The target was the bacterial phage XkdN-like tail assembly chaperone protein, TAC.

Target sequence: MSKTEIIGQATPEQIQEWKGKNGGVIFKITVTDKEEKKHVCYLRKPRRKDISAASVAARVDQLKFNETLMRQCWLGGDPEIRTDDDLFLAASGQVADIVEVAEAELEKL

Starting antibody Fv, with heavy (HC) and light (LC) chains each numbered sequentially: VH: QITLKESGPTLVKPTQTLTLTCTFSGFSLATSVVTPSWIRQPPGKALEWLASIKRSDEKDYNPSLKSRLTVTKDTSKNQVVLTMTNMDPVDTATYYCARGVLDLILYWGQGTLVTVSS VL: DIQMTQSPSSLSTSVGDRVTITCRASQDIDDHLAWYQQKPGKAPKLLIYDADNLLSGVASRFSGSGSGTDFTFTISSLQPEDVATYFCQQMDTYLLTFGQGTKLEIK

Predicted structure:
């Protein structure tokens, strides 16, 4: 069986520490590069102010939404997910999913 | 450059159904974290929110108008469509499409005036 | 529904004057309030979000304050280009509601 290399994976201890500091929930983003290597990073749950800041940053460039949100909510993992264009774009759907979870929890009535 | 453009009829007769289309440029409805909304403004009056549609396809409607409204999106055309049934002269207004996230609206289209008259 | 009550409905004043417009929400909305400027025949333009955050590129004479139910929008020194209708919007719930607007004119 071919071994998939995983870059940026945190230890179970690190994950528990992050969960303890962030209300029990954190998110893992996984993207696969052209060489079939997996890259992972970890975000805390976005707060209302994180989403507002990302929205304002995205006024002229929608990619700034994801960049800002990932920077503000970043816990750890492979930093190339934020800096390599292909990995960054591959992560965009998962960033959107995380925001949708946060929106559902922040939305009143 | 992000743009929002409303299109549709400018004159509608009472009882007819209004269909408006908003075409988005400069970002993708399929992949972007945005919530398109429809908002109207009768001449000289306050803005009134009509409907919103999330990236997840969850739809929200103004409760006072819900029975008359339908919002849909077509991500392949980068468009959002509003239909409003049983138009009446009191529905004469400028209709805007807009976009935002978490109830903050950052972009408004230029708006289209829809007149409902015999 | 969260009702937004804005006052005054119109205001006529002089260049250089301080302008104050208020919005009151029918329930606590924290700081979840936006202020817009709308010139005749144009779409609204966002000036302030989260009650007191001035959008980049908006003149520093504009400011906002408040939390809970009472909010204030201020133009520190009115300029001729500020003639417009100003309105608030609560951004606390998905049922977006707007103040009725304040038409600002110069004497």
């Amino acid at each position: 069986m071919s071994k998939t290399e995983i870059i940026g994976q945190a230890t179970p201890e690190q994950i528990q520490e992050w969960k303890g500091k962030n209300g029990g929930v954190i998110f893992k983003i996984t993207v696969t590069d052209k060489e079939e290597k997996k890259h992972v990073c970890y975000l805390r749950k976005p707060r209302r102010k994180d989403i507002s800041a990302a929205s304002v940053a995205a006024r002229v460039d929608q990619l700034k939404f994801n960049e800002t949100l990932m920077r503000q909510c970043w816990l750890g993992g492979d930093p190339e997910i934020r800096t390599d264009d292909d990995l960054f774009l591959a992560a965009s759907g998962q960033v959107a999913d995380i925001v949708e979870v946060a929106e559902a929890e922040l939305e009143k009535l | 450059q992000i743009t929002l453009k409303e299109s549709g009829p400018t004159l509608v007769k009472p009882t007819q159904t209004l269909t408006l289309t908003c075409t988005f440029s400069g970002f993708s409805l399929a992949t972007s974290v945005v919530t398109p909304s429809w908002i109207r403004q009768p001449p000289g009056k306050a803005l009134e929110w009509l409907a919103s549609i999330k990236r997840s396809d969850e739809k929200d409607y103004n409760p006072s108008l819900k029975s008359r409204l339908t919002v849909t999106k077509d991500t392949s055309k980068n468009q959002v469509v509003l239909t409003m049934t049983n138009m009446d002269p009191v529905d004469t207004a400028t209709y805007y499409c807009a976009r935002g996230v978490l109830d903050l609206i950052l972009y408004w289209g230029q708006g289209t005036l829809v007149t409902v008259s015999s | 529904d969260i009702q937004m009550t804005q006052s005054p409905s119109s205001l006529s004043t002089s260049v250089g004057d301080r302008v104050t417009i208020t919005c009151r929400a029918s329930q606590d909305i924290d700081d979840h309030l936006a202020w817009y400027q709308q010139k005749p025949g144009k779409a609204p333009k966002l000036l302030i979000y989260d009650a007191d955050n001035l959008l980049s590129g908006v003149a520093s004479r504009f400011s906002g304050s408040g939390s809970g139910t009472d909010f204030t929008f201020t133009i520190s020194s009115l300029q001729p280009e500020d003639v417009a209708t100003y309105f608030c919007q609560q951004m606390d719930t998905y049922l977006l509601t707007f103040g009725q607007g304040t038409k600002l004119e110069i004497k």

All structures and binding outcomes here were computed, with no affinity measurements behind them.

The first variant substituted T to N at HC position 31, where the threonine in CDR-H1 only grazed target A96. The substitution produced essentially unaltered predicted binding, and the starting design remained the running best. The asparagine brushed target S92 instead, so one marginal contact had apparently been traded for another.

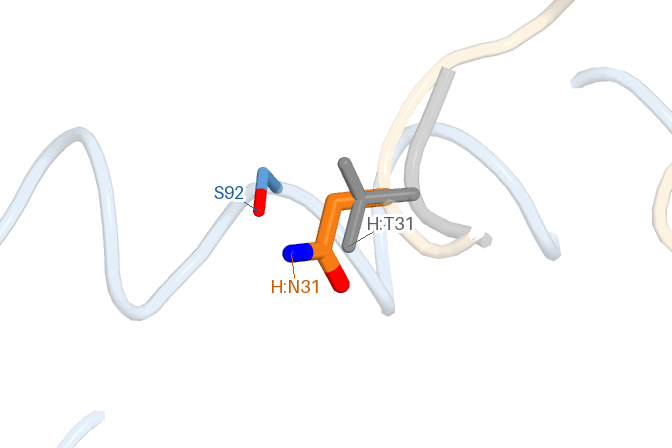
T to N at HC position 31 beside target S92, with the old side chain gray, the new one orange and target residues blue. These views use one predicted model apiece and draw its polar contacts as dashes; only those that persist from model to model count as bonds in the text.

Next came S to H at HC position 32, whose serine rested against target Q62. This variant showed no appreciable change in computed affinity and was set aside. Histidine kept the contact, and HC V101 gained one with target F65. The site seemed to have room for a ring without rewarding it.

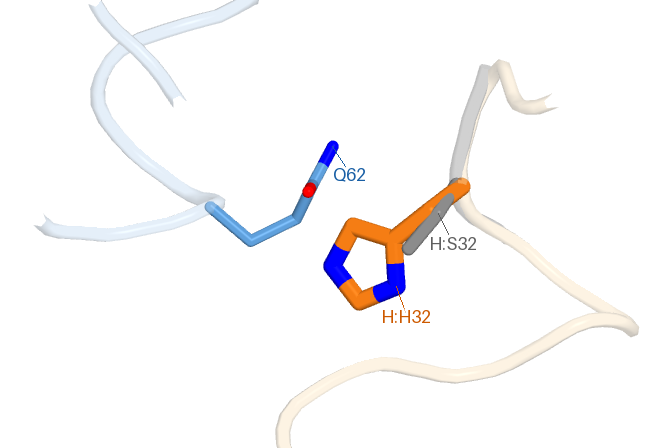
S to H at HC position 32, with target Q62.

Target Q62 also lay against the phenylalanine replaced in the following variant, F to K at HC position 27. Predicted recognition of the target was poorer, and phenylalanine stayed. The complex could not be modelled reliably, leaving the new contacts unknown. A flexible, charged lysine may have been a poor replacement for a ring that both met the target and, as is common in antibodies, supported CDR-H1.

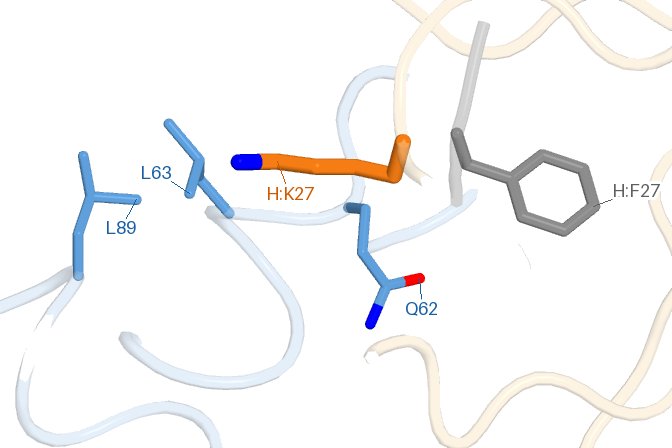
F to K at HC position 27, with target Q62, L63 and L89.

Two substitutions were then combined: V to T at HC position 101 and L to M at LC position 55. The CDR-H3 valine had touched target I51, and the CDR-L2 leucine target V56 and R59. With both made, recognition was predicted to deteriorate, and neither was kept. No dependable binding geometry emerged. A hydroxyl beside a hydrophobic target residue could have been costly, as could the more flexible methionine, but their effects could not be separated.

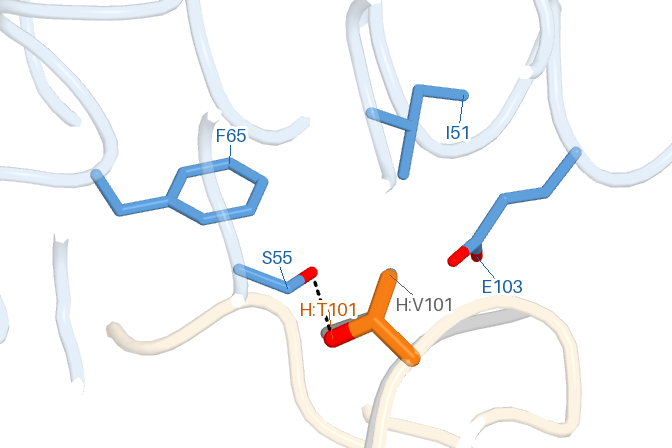
V to T at HC position 101, with target I51, S55, F65 and E103.

In CDR-L3, T to H at LC position 93 was paired with Y to F at LC position 94. The threonine had skimmed target K108, while the tyrosine lay against target E107 and L109. Next to the running best, the variant was predicted to bind about equally well, and it was not adopted. Histidine lightly touched target L109 and phenylalanine retained target E107, suggesting that the exact packing at this end of the target mattered little.

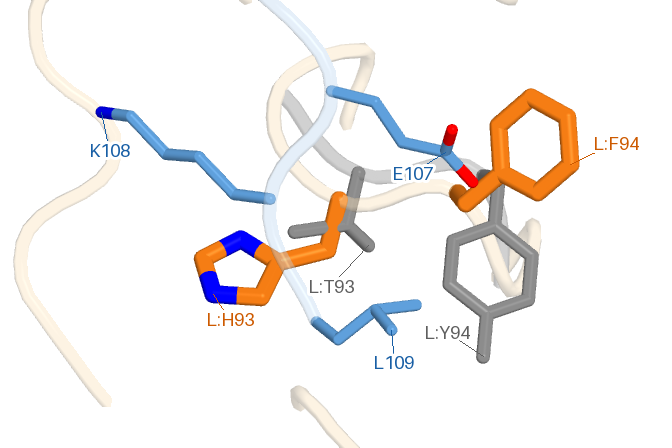
T to H at LC position 93 and Y to F at LC position 94, with target E107, K108 and L109.

The serine against target Q62 was changed again, this time S to D at HC position 32. Carrying aspartate, the binder was expected to attach more firmly, and the variant became the running best. Aspartate still met target Q62, and HC V101 gained packing against target F65. Because histidine had produced the same contacts without benefit, they did not explain the gain. The small, negatively charged side chain may have suited the local polar environment or the loop's shape.

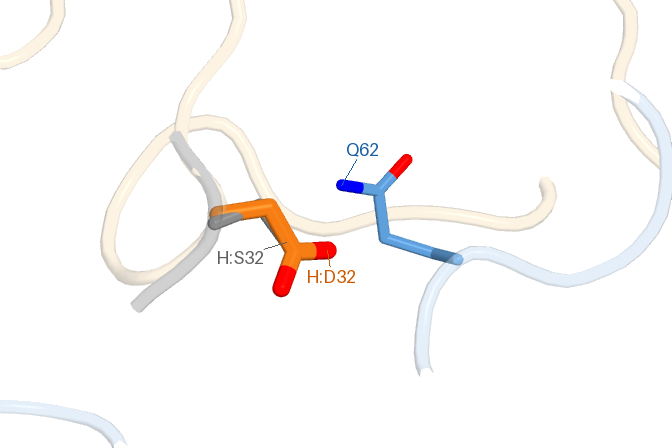
S to D at HC position 32, with target Q62.

On that background, L to Q at LC position 55 replaced a leucine that leaned on target R59. The result was weaker predicted binding, so leucine was retained. Glutamine made only glancing contact with target V56 and R59. Its polar amide was probably a poorer partner for valine and for the hydrocarbon stem of arginine.

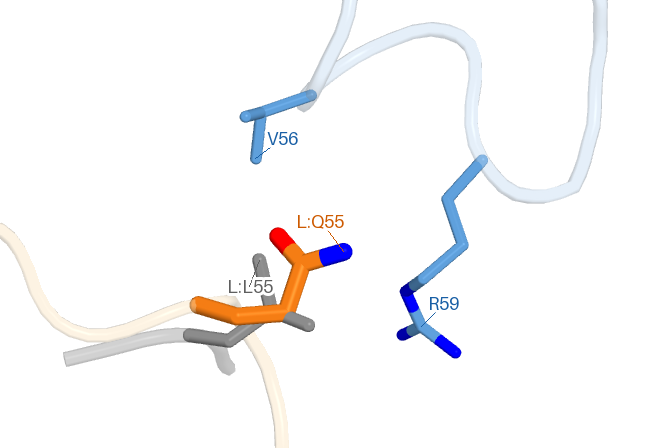
L to Q at LC position 55, with target V56 and R59.

Another variant joined D to M at HC position 103 with M to E at LC position 91. The aspartate had no consistent target contact in the running best, while the methionine shared a backbone hydrogen bond with target R48. The pair brought a gain in computed affinity, and both substitutions entered the running best.

LC E91 preserved the hydrogen bond and HC M103 grazed target R48, although contacts were lost between HC L102 and target R48, LC D50 and target S52, and LC T93 and target K108. Charge offered a plausible explanation: an acid arrived near the positive target R48, and another, which had been close to target E107 in the starting design, was removed. Neither substitution could be credited alone.

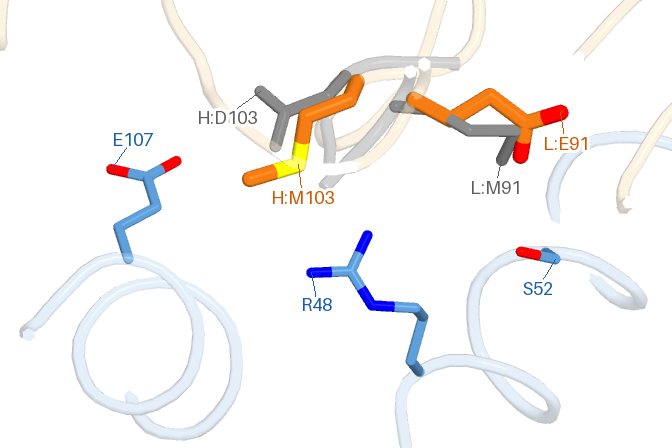
D to M at HC position 103 and M to E at LC position 91, with target R48, S52 and E107.

The threonine that skimmed target A96 was then changed from T to I at HC position 31. Modelled recognition was intact but no better, and threonine stayed. Isoleucine reached target S92 and A96 only faintly. With polar and hydrophobic replacements both neutral, this position appeared peripheral.

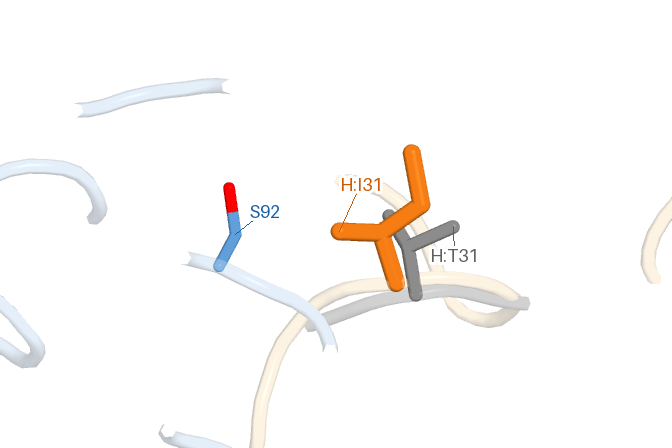
T to I at HC position 31, with target S92.

In CDR-H2, S to N at HC position 56 altered a residue just within reach of target E100. Recognition was predicted to continue much as before, leaving the running best unchanged. Asparagine made the same slight contact, and its longer side chain apparently found no useful new partner.

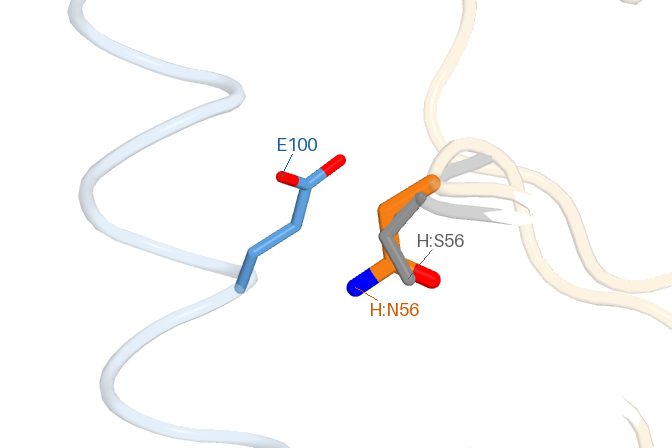
S to N at HC position 56, with target E100.

The substitution L to F at HC position 102 enlarged a CDR-H3 residue that sat against target I51 and E103. Compared with the running best, this variant bound about as well in the prediction and was not carried forward. Phenylalanine held no stable target contact, but LC D50 regained its hydrogen bond to target S52, possibly offsetting the lost packing.

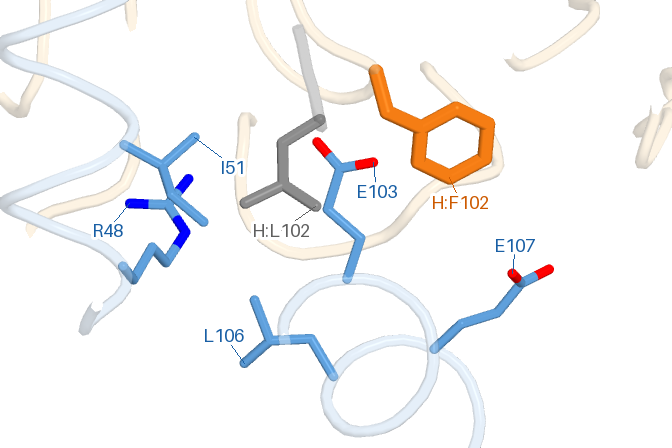
L to F at HC position 102, with target R48, I51, E103, L106 and E107.

The next variant made V to P at HC position 33. Valine had nestled against target F65, A96 and V99 and shared a backbone hydrogen bond with target Q62. With proline, the binder was expected to attach less firmly, and valine was kept. The hydrophobic contacts survived, but the hydrogen bond disappeared. Proline lacks an amide hydrogen and restricts the backbone, which may have outweighed the gains at HC L102, namely packing against target R48 and a backbone hydrogen bond with target E103.

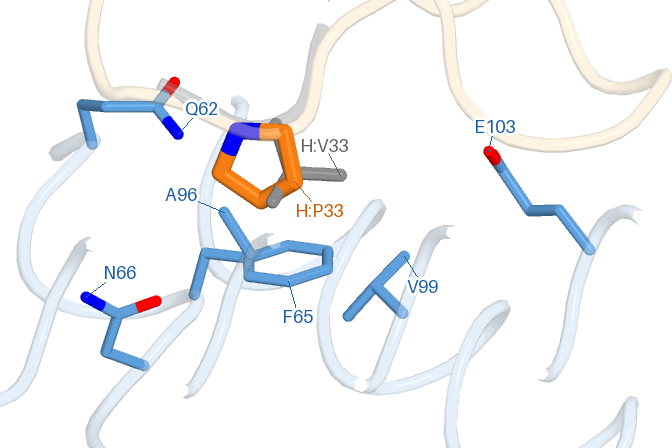
V to P at HC position 33, with target Q62, F65, A96 and V99.

In CDR-H3, L to T at HC position 106 replaced a leucine lying against target S55 and V56. This produced much tighter predicted binding, and the variant became the running best. Threonine kept both contacts and added packing and a backbone hydrogen bond with target R59. LC L55 also regained contact with target V56, while LC S56 lost its backbone hydrogen bond to target R59. The shorter side chain probably let that arginine settle against CDR-H3.

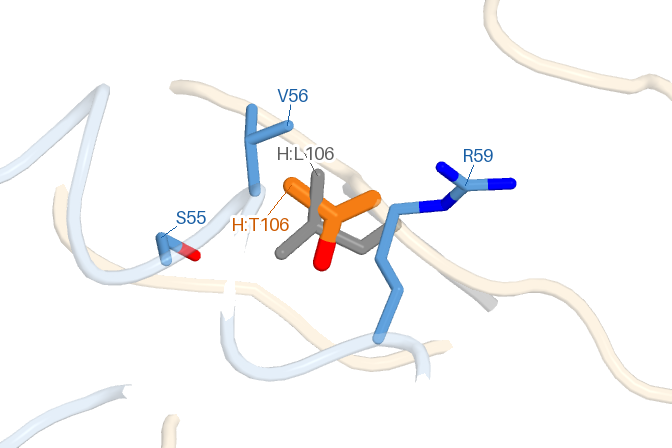
L to T at HC position 106, with target S55, V56 and R59.

T to Y at HC position 35 was then tested together with L to G at LC position 55. The threonine had scarcely reached target E103, whereas the leucine covered target V56 and R59. The variant showed a large loss in computed affinity and was discarded.

Tyrosine packed against target E103 and hydrogen bonded to it, and contacts formed elsewhere with target S52 and A53. Glycine, however, only brushed target V56, and HC T106 lost its hold on target R59. Removing the leucine was a plausible cause, consistent with the earlier glutamine result, but the bulky tyrosine might also have shifted the interface.

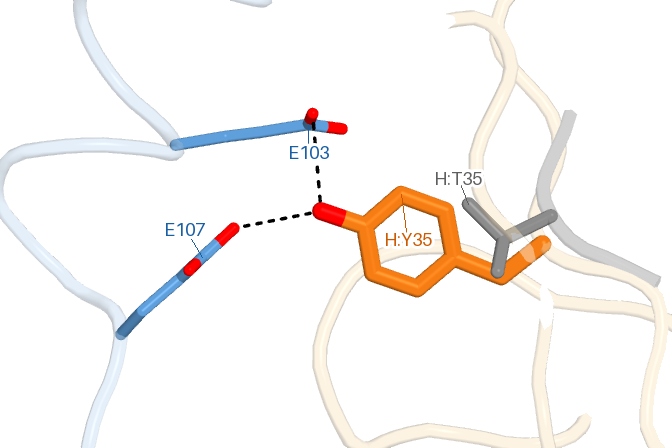
T to Y at HC position 35, with target E103 and E107.

A framework substitution, Y to Q at LC position 49, replaced a ring that lay across target S52 and V56. Predicted recognition was far poorer, and tyrosine remained. Glutamine touched the same residues only lightly, suggesting that a narrow, flexible side chain could not supply the broad surface needed against this helix.

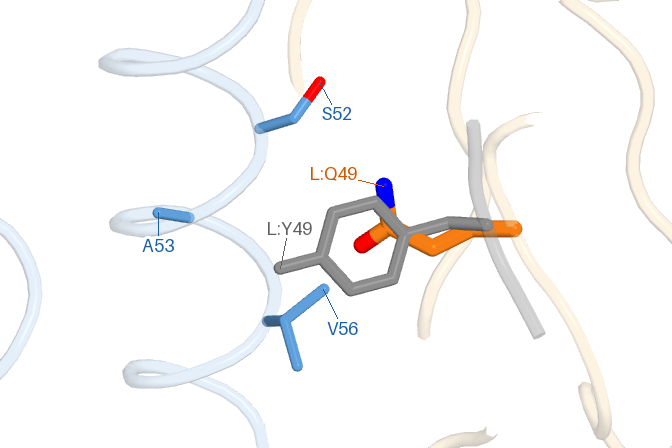
Y to Q at LC position 49, with target S52, A53 and V56.

In CDR-L1, H to P at LC position 32 removed a histidine that both packed against target R48 and hydrogen bonded to it. Recognition was expected to continue about unaltered, and the running best stood. Proline kept the packing, but the hydrogen bonds to target R48 from this position and from LC E91 were lost. Compensation seemed likely, since LC D31 formed a salt bridge to that arginine, HC L102 packed against it, and HC L104 met target S52.

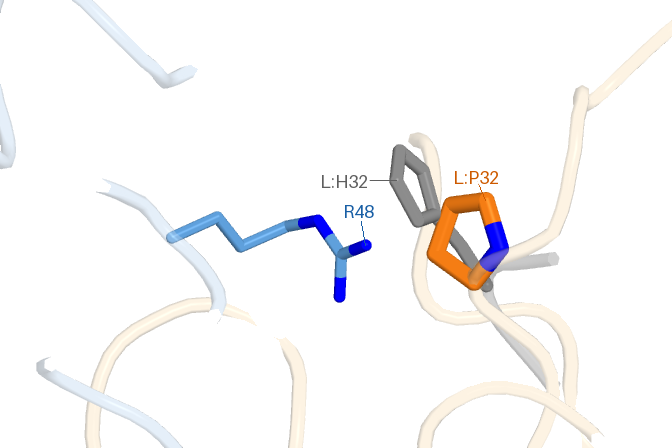
H to P at LC position 32, with target R48.

The best design overall carried S to D at HC position 32, D to M at HC position 103, L to T at HC position 106 and M to E at LC position 91. It was predicted to bind far better than the start, and its confidently modelled interface included a salt bridge between LC E91 and target R48.

Final sequence: VH: QITLKESGPTLVKPTQTLTLTCTFSGFSLATDVVTPSWIRQPPGKALEWLASIKRSDEKDYNPSLKSRLTVTKDTSKNQVVLTMTNMDPVDTATYYCARGVLMLITYWGQGTLVTVSS VL: DIQMTQSPSSLSTSVGDRVTITCRASQDIDDHLAWYQQKPGKAPKLLIYDADNLLSGVASRFSGSGSGTDFTFTISSLQPEDVATYFCQQEDTYLLTFGQGTKLEIK

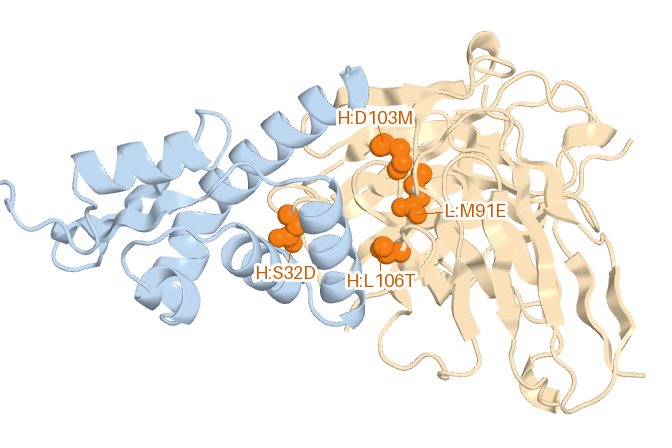
The whole final complex, with the target pale blue, the binder pale orange and the side chains that differ from the start as orange spheres.

Taken together, the predictions favored close coverage of the target helix bearing S52, S55, V56 and R59, with an aromatic ring at LC position 49, leucine at LC position 55 and a compact threonine at HC position 106. Around target Q62 they favored phenylalanine at HC position 27 and aspartate at HC position 32. Small hydrophobic side chains served the nonpolar surface, with HC V33 against target F65, A96 and V99, and HC V101 against target I51 and F65.

The predictions also favored an acid at LC position 91, near target R48, combined with a neutral residue at HC position 103. Other charge pairs were present but were never varied: LC D31 and D50 with target K49, HC R55 with target D97 and E100, and HC K54 with target E107. The replacements tried at HC positions 31, 56 and 102 and LC positions 32, 93 and 94 made little difference. The changes to avoid were polar or charged replacements for HC F27, LC Y49 and LC L55, proline at HC position 33, and either paired substitution that removed LC L55.